The binder, a nanobody, covered a surface of strands and loops on its target, an FHA domain-containing protein. Acidic side chains were spread across this surface, among aromatic rings, a methionine and an arginine. All structures and binding effects described here were computed, and none was measured.

Target sequence: MSVTFVMEFSDGQRVESSGSGVVGRNPVVHTPGTEFDDPASVELITVADDAKSVSRTHLAFGRYDDVFWVMDLGSANGTTITYPGEGTFACDPNTRHEVDPGSIVRFGNSSFVLSRR

Starting binder: EVQVVESGGGLVQPGGSLRLSCAASGFTFSFSGYTVAWYRQAPGNQHERVAIITYSGKTRYRDSVKGRFTISRDNAKNTGYLQMNSLKSEDTAVYYCATIFTGASLPFDYRRYWGQGTQVTVSS

In silico complex, binder last:
């Protein structure tokens, strides 16, 4: 049985993911440097962001086996991950970073909590 | 076939030190950088990450090992290291290295490779 990841966003959205996608204020798949293995399964997740603290296409996410990852796409305000028992880590741009269940991913004034079903 | 091999484990008394090595070889692809992470697993437990050094050289540590463990890498040798000082009985585990490669022209080309593990036992 494959693992299902759940992203619970600070704007109230709850997204179950079985694949990959992008998150932003008005995200698009064809952002330069963002190529996906299977474009048909790419999710576009728009977050509410009145303060414009979230870039149009802020971060990508996906999975490999049982591992969820995020990648900051050179966003204006960056992306951080707070890992239980390890503290907060600022993501390098355009680099995949693993996210453990229970971690909080912050991007601009928005965030999501990752869980696993 | 890419291979990742850990070495440097062993039996050590509390307060002792060990240096683990993680050598990666057998690449058939180009990559723009790589990340090294060390995990450990005691019998009956889930594995846990203890240290990571990212593509850009930033490091992060599990709270229980901060100040005692130091991760580093030698890019010329494609080898990562975990210096473990002030070892405690709770550090006893099999230690696994994971290497993560990013393709030069495909930033979403995530490739993660595991070693076989090396036993670390801290016992008086």
């Amino acid at each position: 049985m494959s693992v299902t990841f759940v992203m619970e966003f600070s704007d109230g959205q709850r997204v179950e993911s079985s694949g990959s996608g992008v998150v932003g204020r008005n995200p698009v798949v064809h952002t330069p440097g963002t190529e996906f293995d299977d474009p048909a399964s790419v999710e576009l997740i728009t977050v509410a962001d009145d303060a414009k603290s979230v870039s149009r296409t802020h971060l990508a996410f996906g999975r490999y086996d049982d591992v969820f990852w995020v990648m900051d796409l050179g966003s204006a305000n960056g992306t951080t991950i707070t890992y239980p028992g390890e503290g907060t880590f600022a993501c390098d741009p355009n680099t995949r970073h693993e996210v453990d269940p229970g971690s909080i991913v912050r991007f601009g004034n928005s965030s999501f909590v990752l869980s696993r079903r | 076939e890419v291979q990742v091999v850990e070495s440097g484990g062993g039996l050590v008394q509390p307060g002792g030190s060990l240096r683990l090595s993680c050598a990666a070889s057998g690449f058939t692809f180009s990559f723009s950088g790589y990340t090294v992470a060390w995990y450990r697993q005691a019998p009956g437990n889930q594995h846990e990450r203890v240290a990571i050094i990212t593509y850009s050289g930033k490091t992060r540590y599990r709270d229980s090992v901060k100040g005692r463990f130091t991760i580093s890498r030698d890019n010329a040798k494609n080898t990562g290291y975990l210096q473990m000082n002030s070892l405690k009985s709770e550090d006893t585990a099999v230690y696994y290295c994971a290497t993560i490669f990013t393709g030069a022209s495909l930033p979403f080309d995530y490739r993660r490779y595991w070693g076989q593990g090396t036993q670390v036992t801290v016992s008086s």

Numbering ran sequentially along each chain, without an antibody scheme. Each step made replacements in the binder and was compared with the working design, the best variant up to that point.

## Step 1: position 60

In CDR2, p.Arg60Tyr replaced an arginine that lay against target Tyr83 and Phe89 and formed a salt bridge with Glu86. The variant showed far poorer predicted binding and was set aside. It could not be placed reliably on the target, possibly because tyrosine supplied neither the charge nor the shape of arginine.

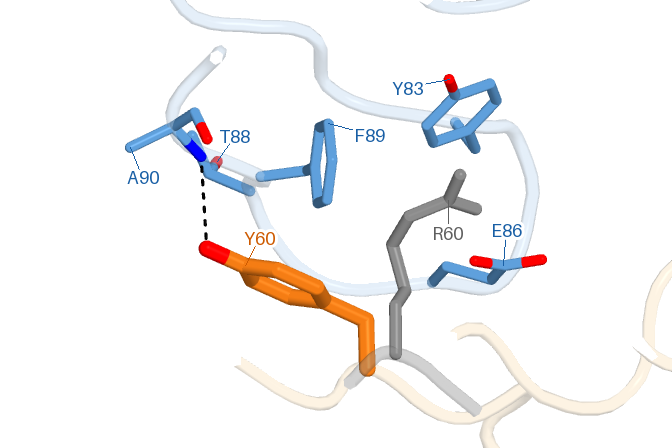
The p.Arg60Tyr site, with the old side chain gray, the new one orange and target residues, including Tyr83, Glu86 and Phe89, blue. Here and below, any dashes link polar atoms that lie close in one sampled model; the text follows the consensus of the predictions, so the two can differ.

## Step 2: position 110

In CDR3, p.Tyr110Gly removed a ring that contacted target Tyr64 and Arg96 and hydrogen-bonded to Glu98. With this replacement, predicted affinity rose, and the variant became the working design. Glycine only grazed Tyr64, and binder Phe108 lost some packing, but binder Thr102 gained a backbone hydrogen bond with target Arg96, and CDR2 added contacts with target Glu86 and Phe89. A more flexible loop may have settled better against the target backbone.

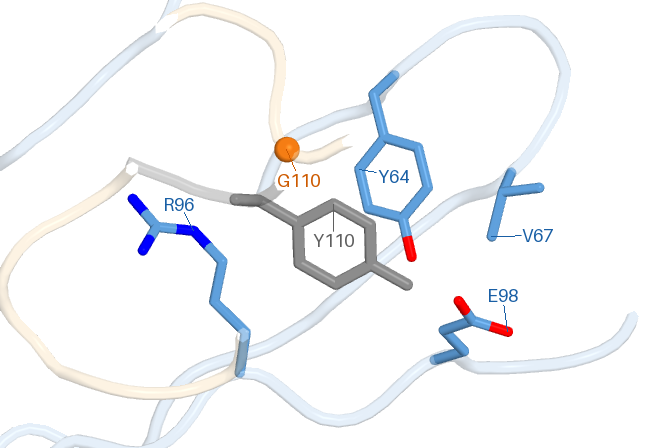
The p.Tyr110Gly site with target Tyr64, Val67, Arg96 and Glu98.

## Step 3: position 112

The CDR3 replacement p.Arg112Leu removed the salt-bridge partner of target Glu98. Its predicted effect on affinity was strongly detrimental, and arginine was retained. No dependable binding arrangement emerged, suggesting that a hydrocarbon side chain could not stand in for the charge pair.

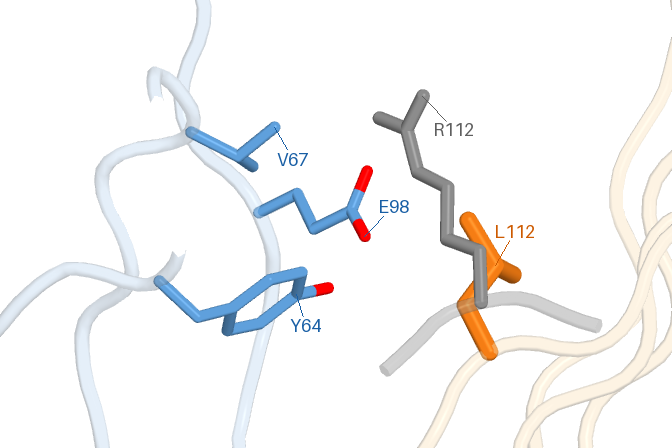
The p.Arg112Leu variant laid onto the earlier pose, with target Tyr64, Val67 and Glu98.

## Step 4: position 103

The replacement p.Gly103Leu added bulk to a CDR3 residue whose backbone hydrogen-bonded to target Arg96. Compared with the working design, it was predicted to reduce affinity and was not adopted. Leucine found no stable partner, and binder Thr102 lost its backbone bond to Arg96, although binder Phe108 gained packing. The loop had probably shifted to accommodate the side chain.

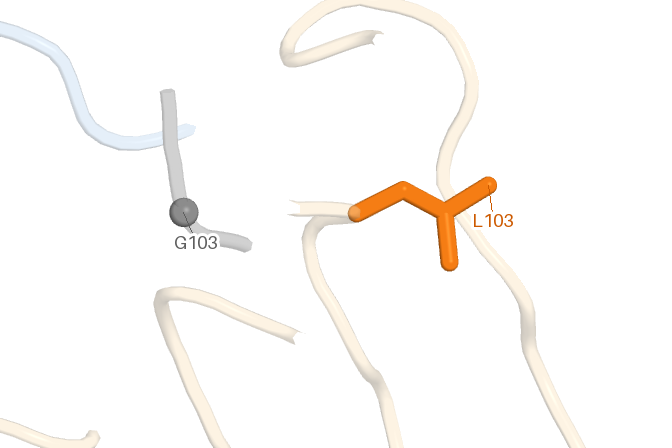
The p.Gly103Leu site, with the old binder laid onto the new pose and no target residue near enough to draw.

## Step 5: positions 55, 58 and 109

The combination p.Tyr55Asn + p.Lys58Leu + p.Asp109Tyr spanned CDR2 and CDR3. Binder Tyr55 had contacted target Asp92 and Thr95, while Asp109 had brushed target Tyr64. Binder Lys58 had paired with Asp92, lain against target Phe89 and bonded to the Ala90 backbone. The variant showed far poorer predicted binding and was discarded. Tyr109 packed against target Trp69 and Arg96, but Asn55 and Leu58 made only marginal contact. The lost lysine salt bridge was a plausible cause, though it was not isolated.

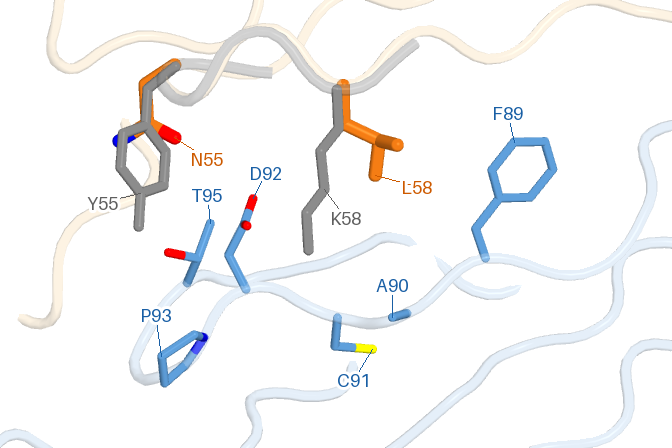
The p.Lys58Leu and p.Tyr55Asn sites with target Phe89, Ala90, Asp92 and Thr95.

## Step 6: position 55

In CDR2, p.Tyr55Ser shortened a residue that rested on target Asp92 and Thr95 and hydrogen-bonded to the latter. With serine, modelled affinity rose, and the replacement was carried forward. Ser55 made no persistent contact, so the contacts did not explain the gain.

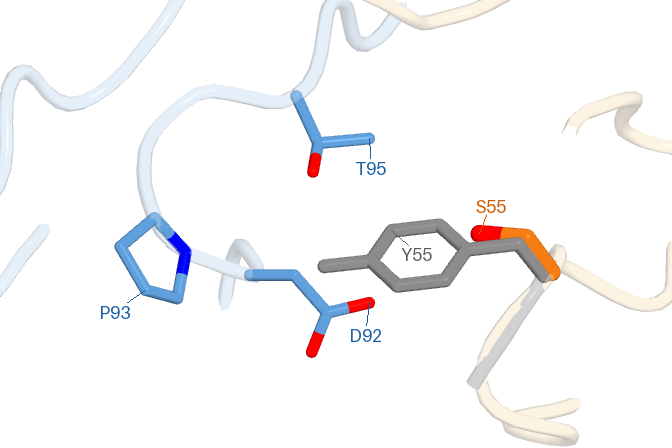
The p.Tyr55Ser site with target Asp92, Pro93 and Thr95.

## Step 7: positions 100, 104 and 105

Within CDR3, p.Ile100Glu + p.Ala104Phe + p.Ser105Leu replaced an isoleucine lying on target Tyr64, an alanine against target Gly33 and Met71, and a serine just reaching target Arg96. Essentially no effect on affinity was expected, and the working design stood. Glu100 bonded to Tyr64 and Arg96, the Phe104 backbone bonded to Arg96, and Leu105 met a patch including target Phe36, Trp69 and Met71. Binder Gly103 and Phe108 lost their Arg96 contacts, perhaps offsetting these gains.

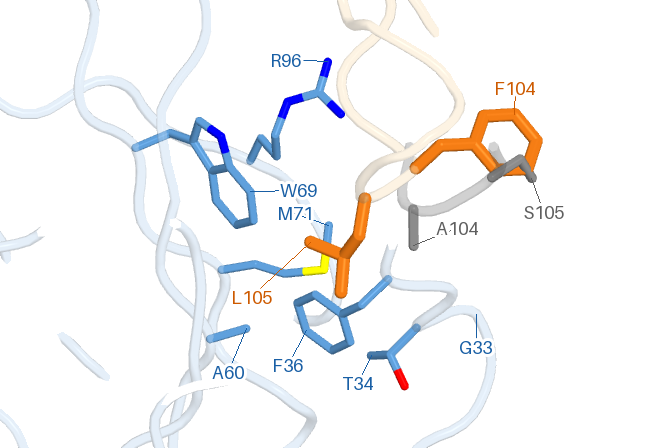
The p.Ser105Leu and p.Ala104Phe sites with target Phe36, Trp69, Met71 and Arg96, the old binder laid onto the new pose.

## Step 8: positions 100, 103 and 104

The set p.Ile100Ala + p.Gly103Leu + p.Ala104Met changed the same isoleucine and alanine, along with the glycine bonded to target Arg96. Relative to the working design, it was predicted to enhance affinity, and all three replacements were kept. Met104 packed against target Thr34, Met71 and Asn94, whereas Ala100 and Leu103 made only glancing contacts. The flexible methionine may have suited this partly nonpolar surface, but its contribution was not isolated. Leu103, unfavorable alone, was either tolerated or outweighed here.

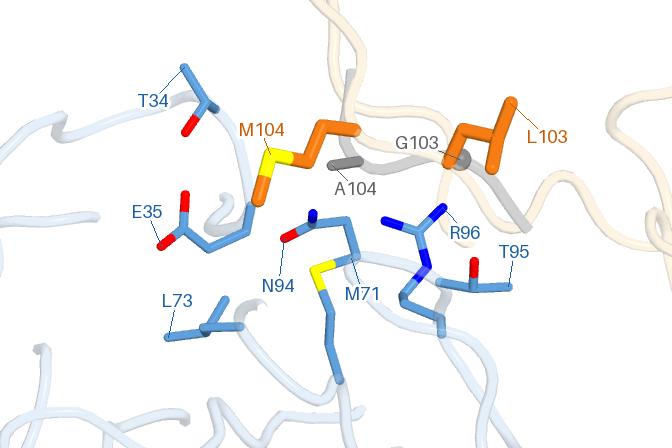
The p.Ala104Met and p.Gly103Leu sites with target Thr34, Met71, Asn94 and Arg96.

## Step 9: positions 100, 108 and 111

In p.Ala100Ser + p.Phe108Gly + p.Arg111His, CDR3 gave up a ring lying against target Glu35, Asp37 and Arg96, and two residues that skimmed target Tyr64. The variant showed roughly unchanged predicted binding and was not kept. Gly108 made little contact, but Ser100 hydrogen-bonded to target Tyr64 and Glu98, and His111 to target Asp65. These bonds may have compensated, or the ring may have contributed little.

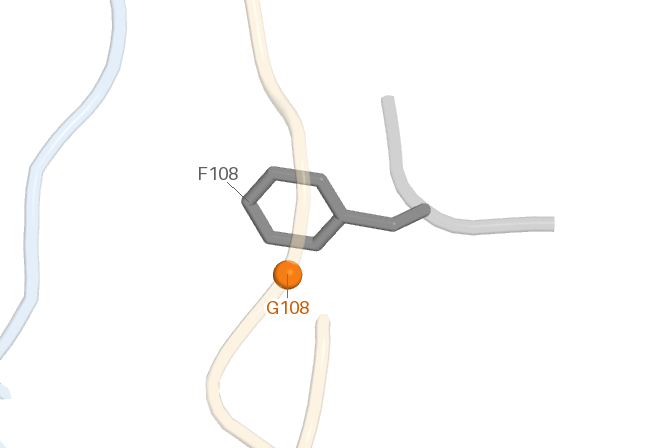
The p.Phe108Gly site, with the old binder laid onto the new pose and no target residue within drawing range.

## Step 10: position 60

The replacement p.Arg60Lys conserved the charge of the arginine that hydrogen-bonded to target Tyr83, paired with Glu86, and packed against both and Phe89. With lysine, predicted affinity fell sharply, so arginine stayed. The salt bridge and aromatic contacts survived, but the Tyr83 hydrogen bond and Glu86 packing did not. Charge alone therefore seemed insufficient without arginine's flat, hydrogen-bonding guanidinium group.

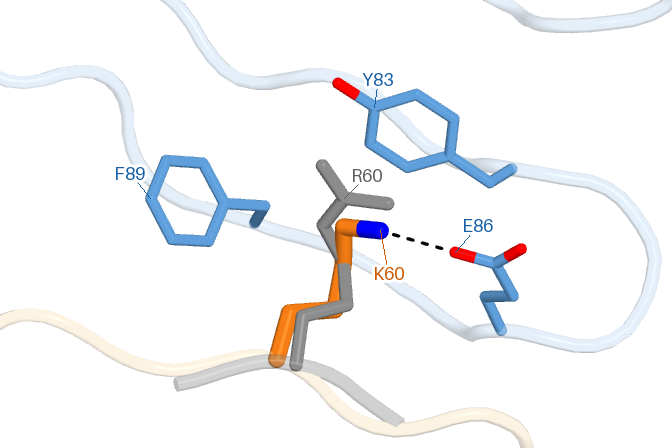
The p.Arg60Lys site with target Tyr83, Glu86 and Phe89.

## Step 11: positions 60, 103 and 111

The combination p.Arg60Asn + p.Leu103Tyr + p.Arg111Leu changed that same arginine and two CDR3 residues in light contact with target Asn94 to Arg96 and Tyr64, respectively. The computed effect on affinity was severely detrimental, and the set was dropped. Asn60 scarcely reached the arginine's partners, Tyr103 remained peripheral, and Leu111 had no lasting contact. Given the single replacements at position 60, losing Arg60 was the likeliest cause.

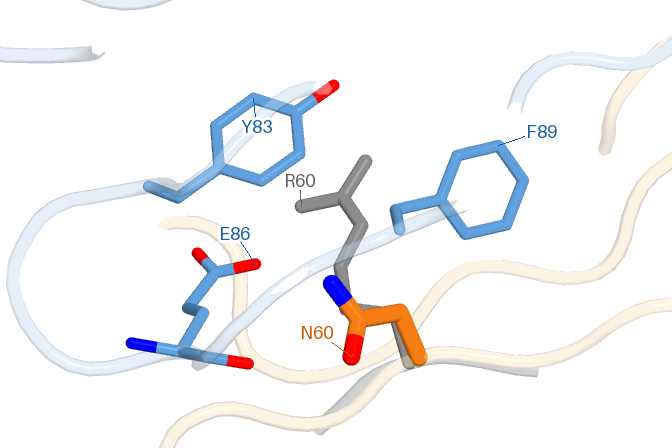
The p.Arg60Asn site with target Tyr83, Glu86 and Phe89.

## Step 12: positions 101, 105 and 107

In CDR3, p.Phe101Arg + p.Ser105Ala + p.Pro107Leu altered two residues whose backbones bonded to target Arg96 and Thr34, respectively, and a proline without a regular partner. Against the working design, it was predicted to reduce affinity greatly and was rejected. The modelled complex was too uncertain to assign contacts. Repulsion between Arg101 and target Arg96, or loss of proline's rigidity, might have contributed.

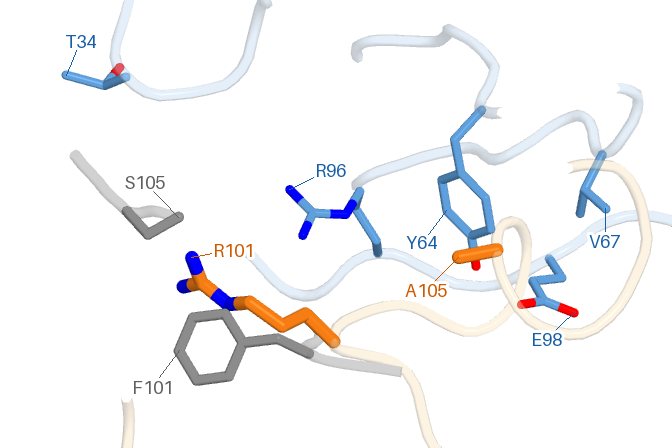
The p.Phe101Arg and p.Ser105Ala sites laid onto the earlier pose, with target Thr34, Tyr64 and Arg96.

## Step 13: position 105

On its own, p.Ser105Leu replaced the serine that shared a backbone hydrogen bond with target Thr34. The variant showed about the same predicted binding, and serine remained. Leucine lay against target Thr34, Phe36, Trp69 and Met71, but this burial may only have balanced the loss of that bond and of binder Met104's contact with target Asn94.

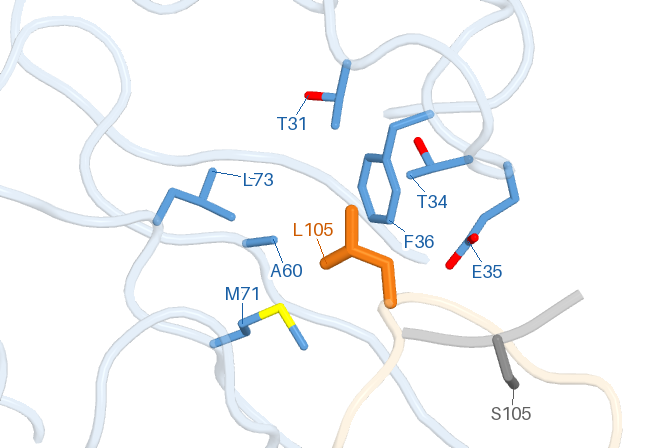
The p.Ser105Leu site with target Thr34, Phe36 and Met71, the old binder laid onto the new pose.

## Step 14: position 108

The replacement p.Phe108Trp enlarged the ring resting on target Glu35, Asp37 and Arg96. With tryptophan, predicted affinity stayed about where it was, and phenylalanine was kept. Trp108 held no consistent contact, while binder Thr102 gained packing against Arg96 and Met104 a backbone bond with target Asn94. As in step 9, the ring's contacts appeared replaceable.

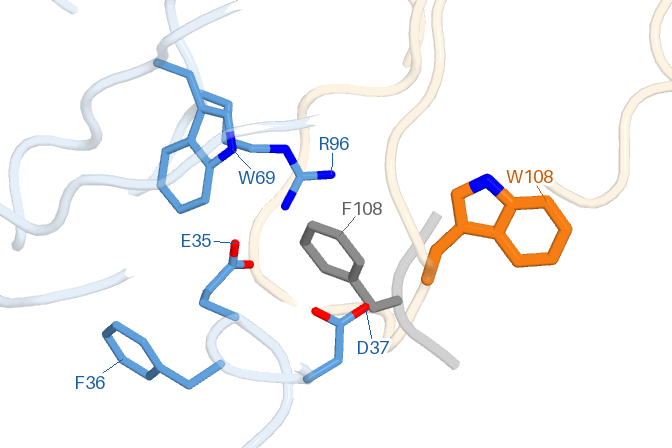
The p.Phe108Trp site with target Glu35, Asp37 and Arg96.

## Step 15: positions 58, 111 and 112

The set p.Lys58Thr + p.Arg111Met + p.Arg112Glu replaced three basic binder residues: Lys58 had paired with target Asp92, Arg111 had brushed target Tyr64, and Arg112 had touched target Val67 and paired with Glu98. The expected effect on affinity was strongly detrimental, and none was retained. No credible complex was obtained, probably because two salt bridges were removed and Glu112 would have faced a like charge.

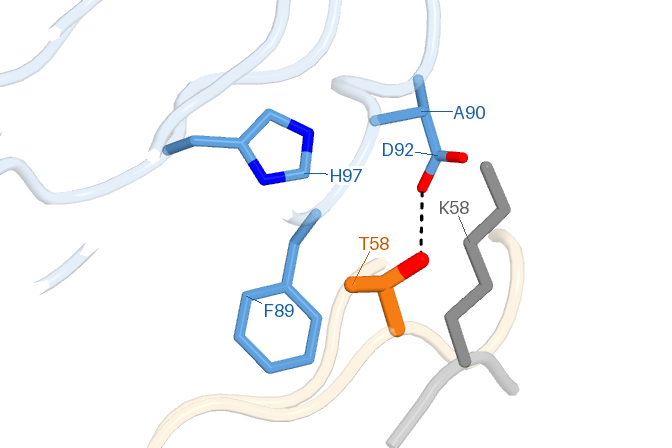
The p.Lys58Thr site with target Phe89, Ala90, Asp92 and His97.

## The resulting design

The best design came from step 8 and carried p.Tyr55Ser + p.Ile100Ala + p.Gly103Leu + p.Ala104Met + p.Tyr110Gly. Its predicted binding was far better than that of the starting binder, and its interface was modelled with confidence.

Final binder: EVQVVESGGGLVQPGGSLRLSCAASGFTFSFSGYTVAWYRQAPGNQHERVAIITSSGKTRYRDSVKGRFTISRDNAKNTGYLQMNSLKSEDTAVYYCATAFTLMSLPFDGRRYWGQGTQVTVSS

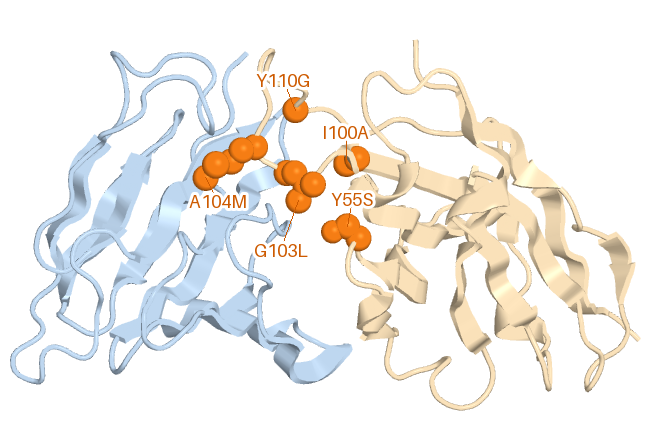
The final complex, with the target pale blue, the binder pale orange and side chains differing from the start as orange spheres.

The predictions favored basic binder residues facing the target's acids: arginine specifically at 60, against Glu86, Tyr83 and Phe89; arginine at 112, against Glu98; and, on evidence from combined replacements only, lysine at 58, against Asp92. Framework Arg49 also paired with target Glu86 and Asp100 but was never varied.

They also favored small residues at binder positions 55 and 110, a CDR3 backbone bonded to target Arg96, and Met104 beside target Met71 in combination with Ala100 and Leu103. Extra bulk at 105 or 108 brought no predicted benefit. The changes to avoid were removal or reversal of the interface's positive charges, even the conservative exchange to lysine at 60, and the joint replacement tried at 101, 105 and 107.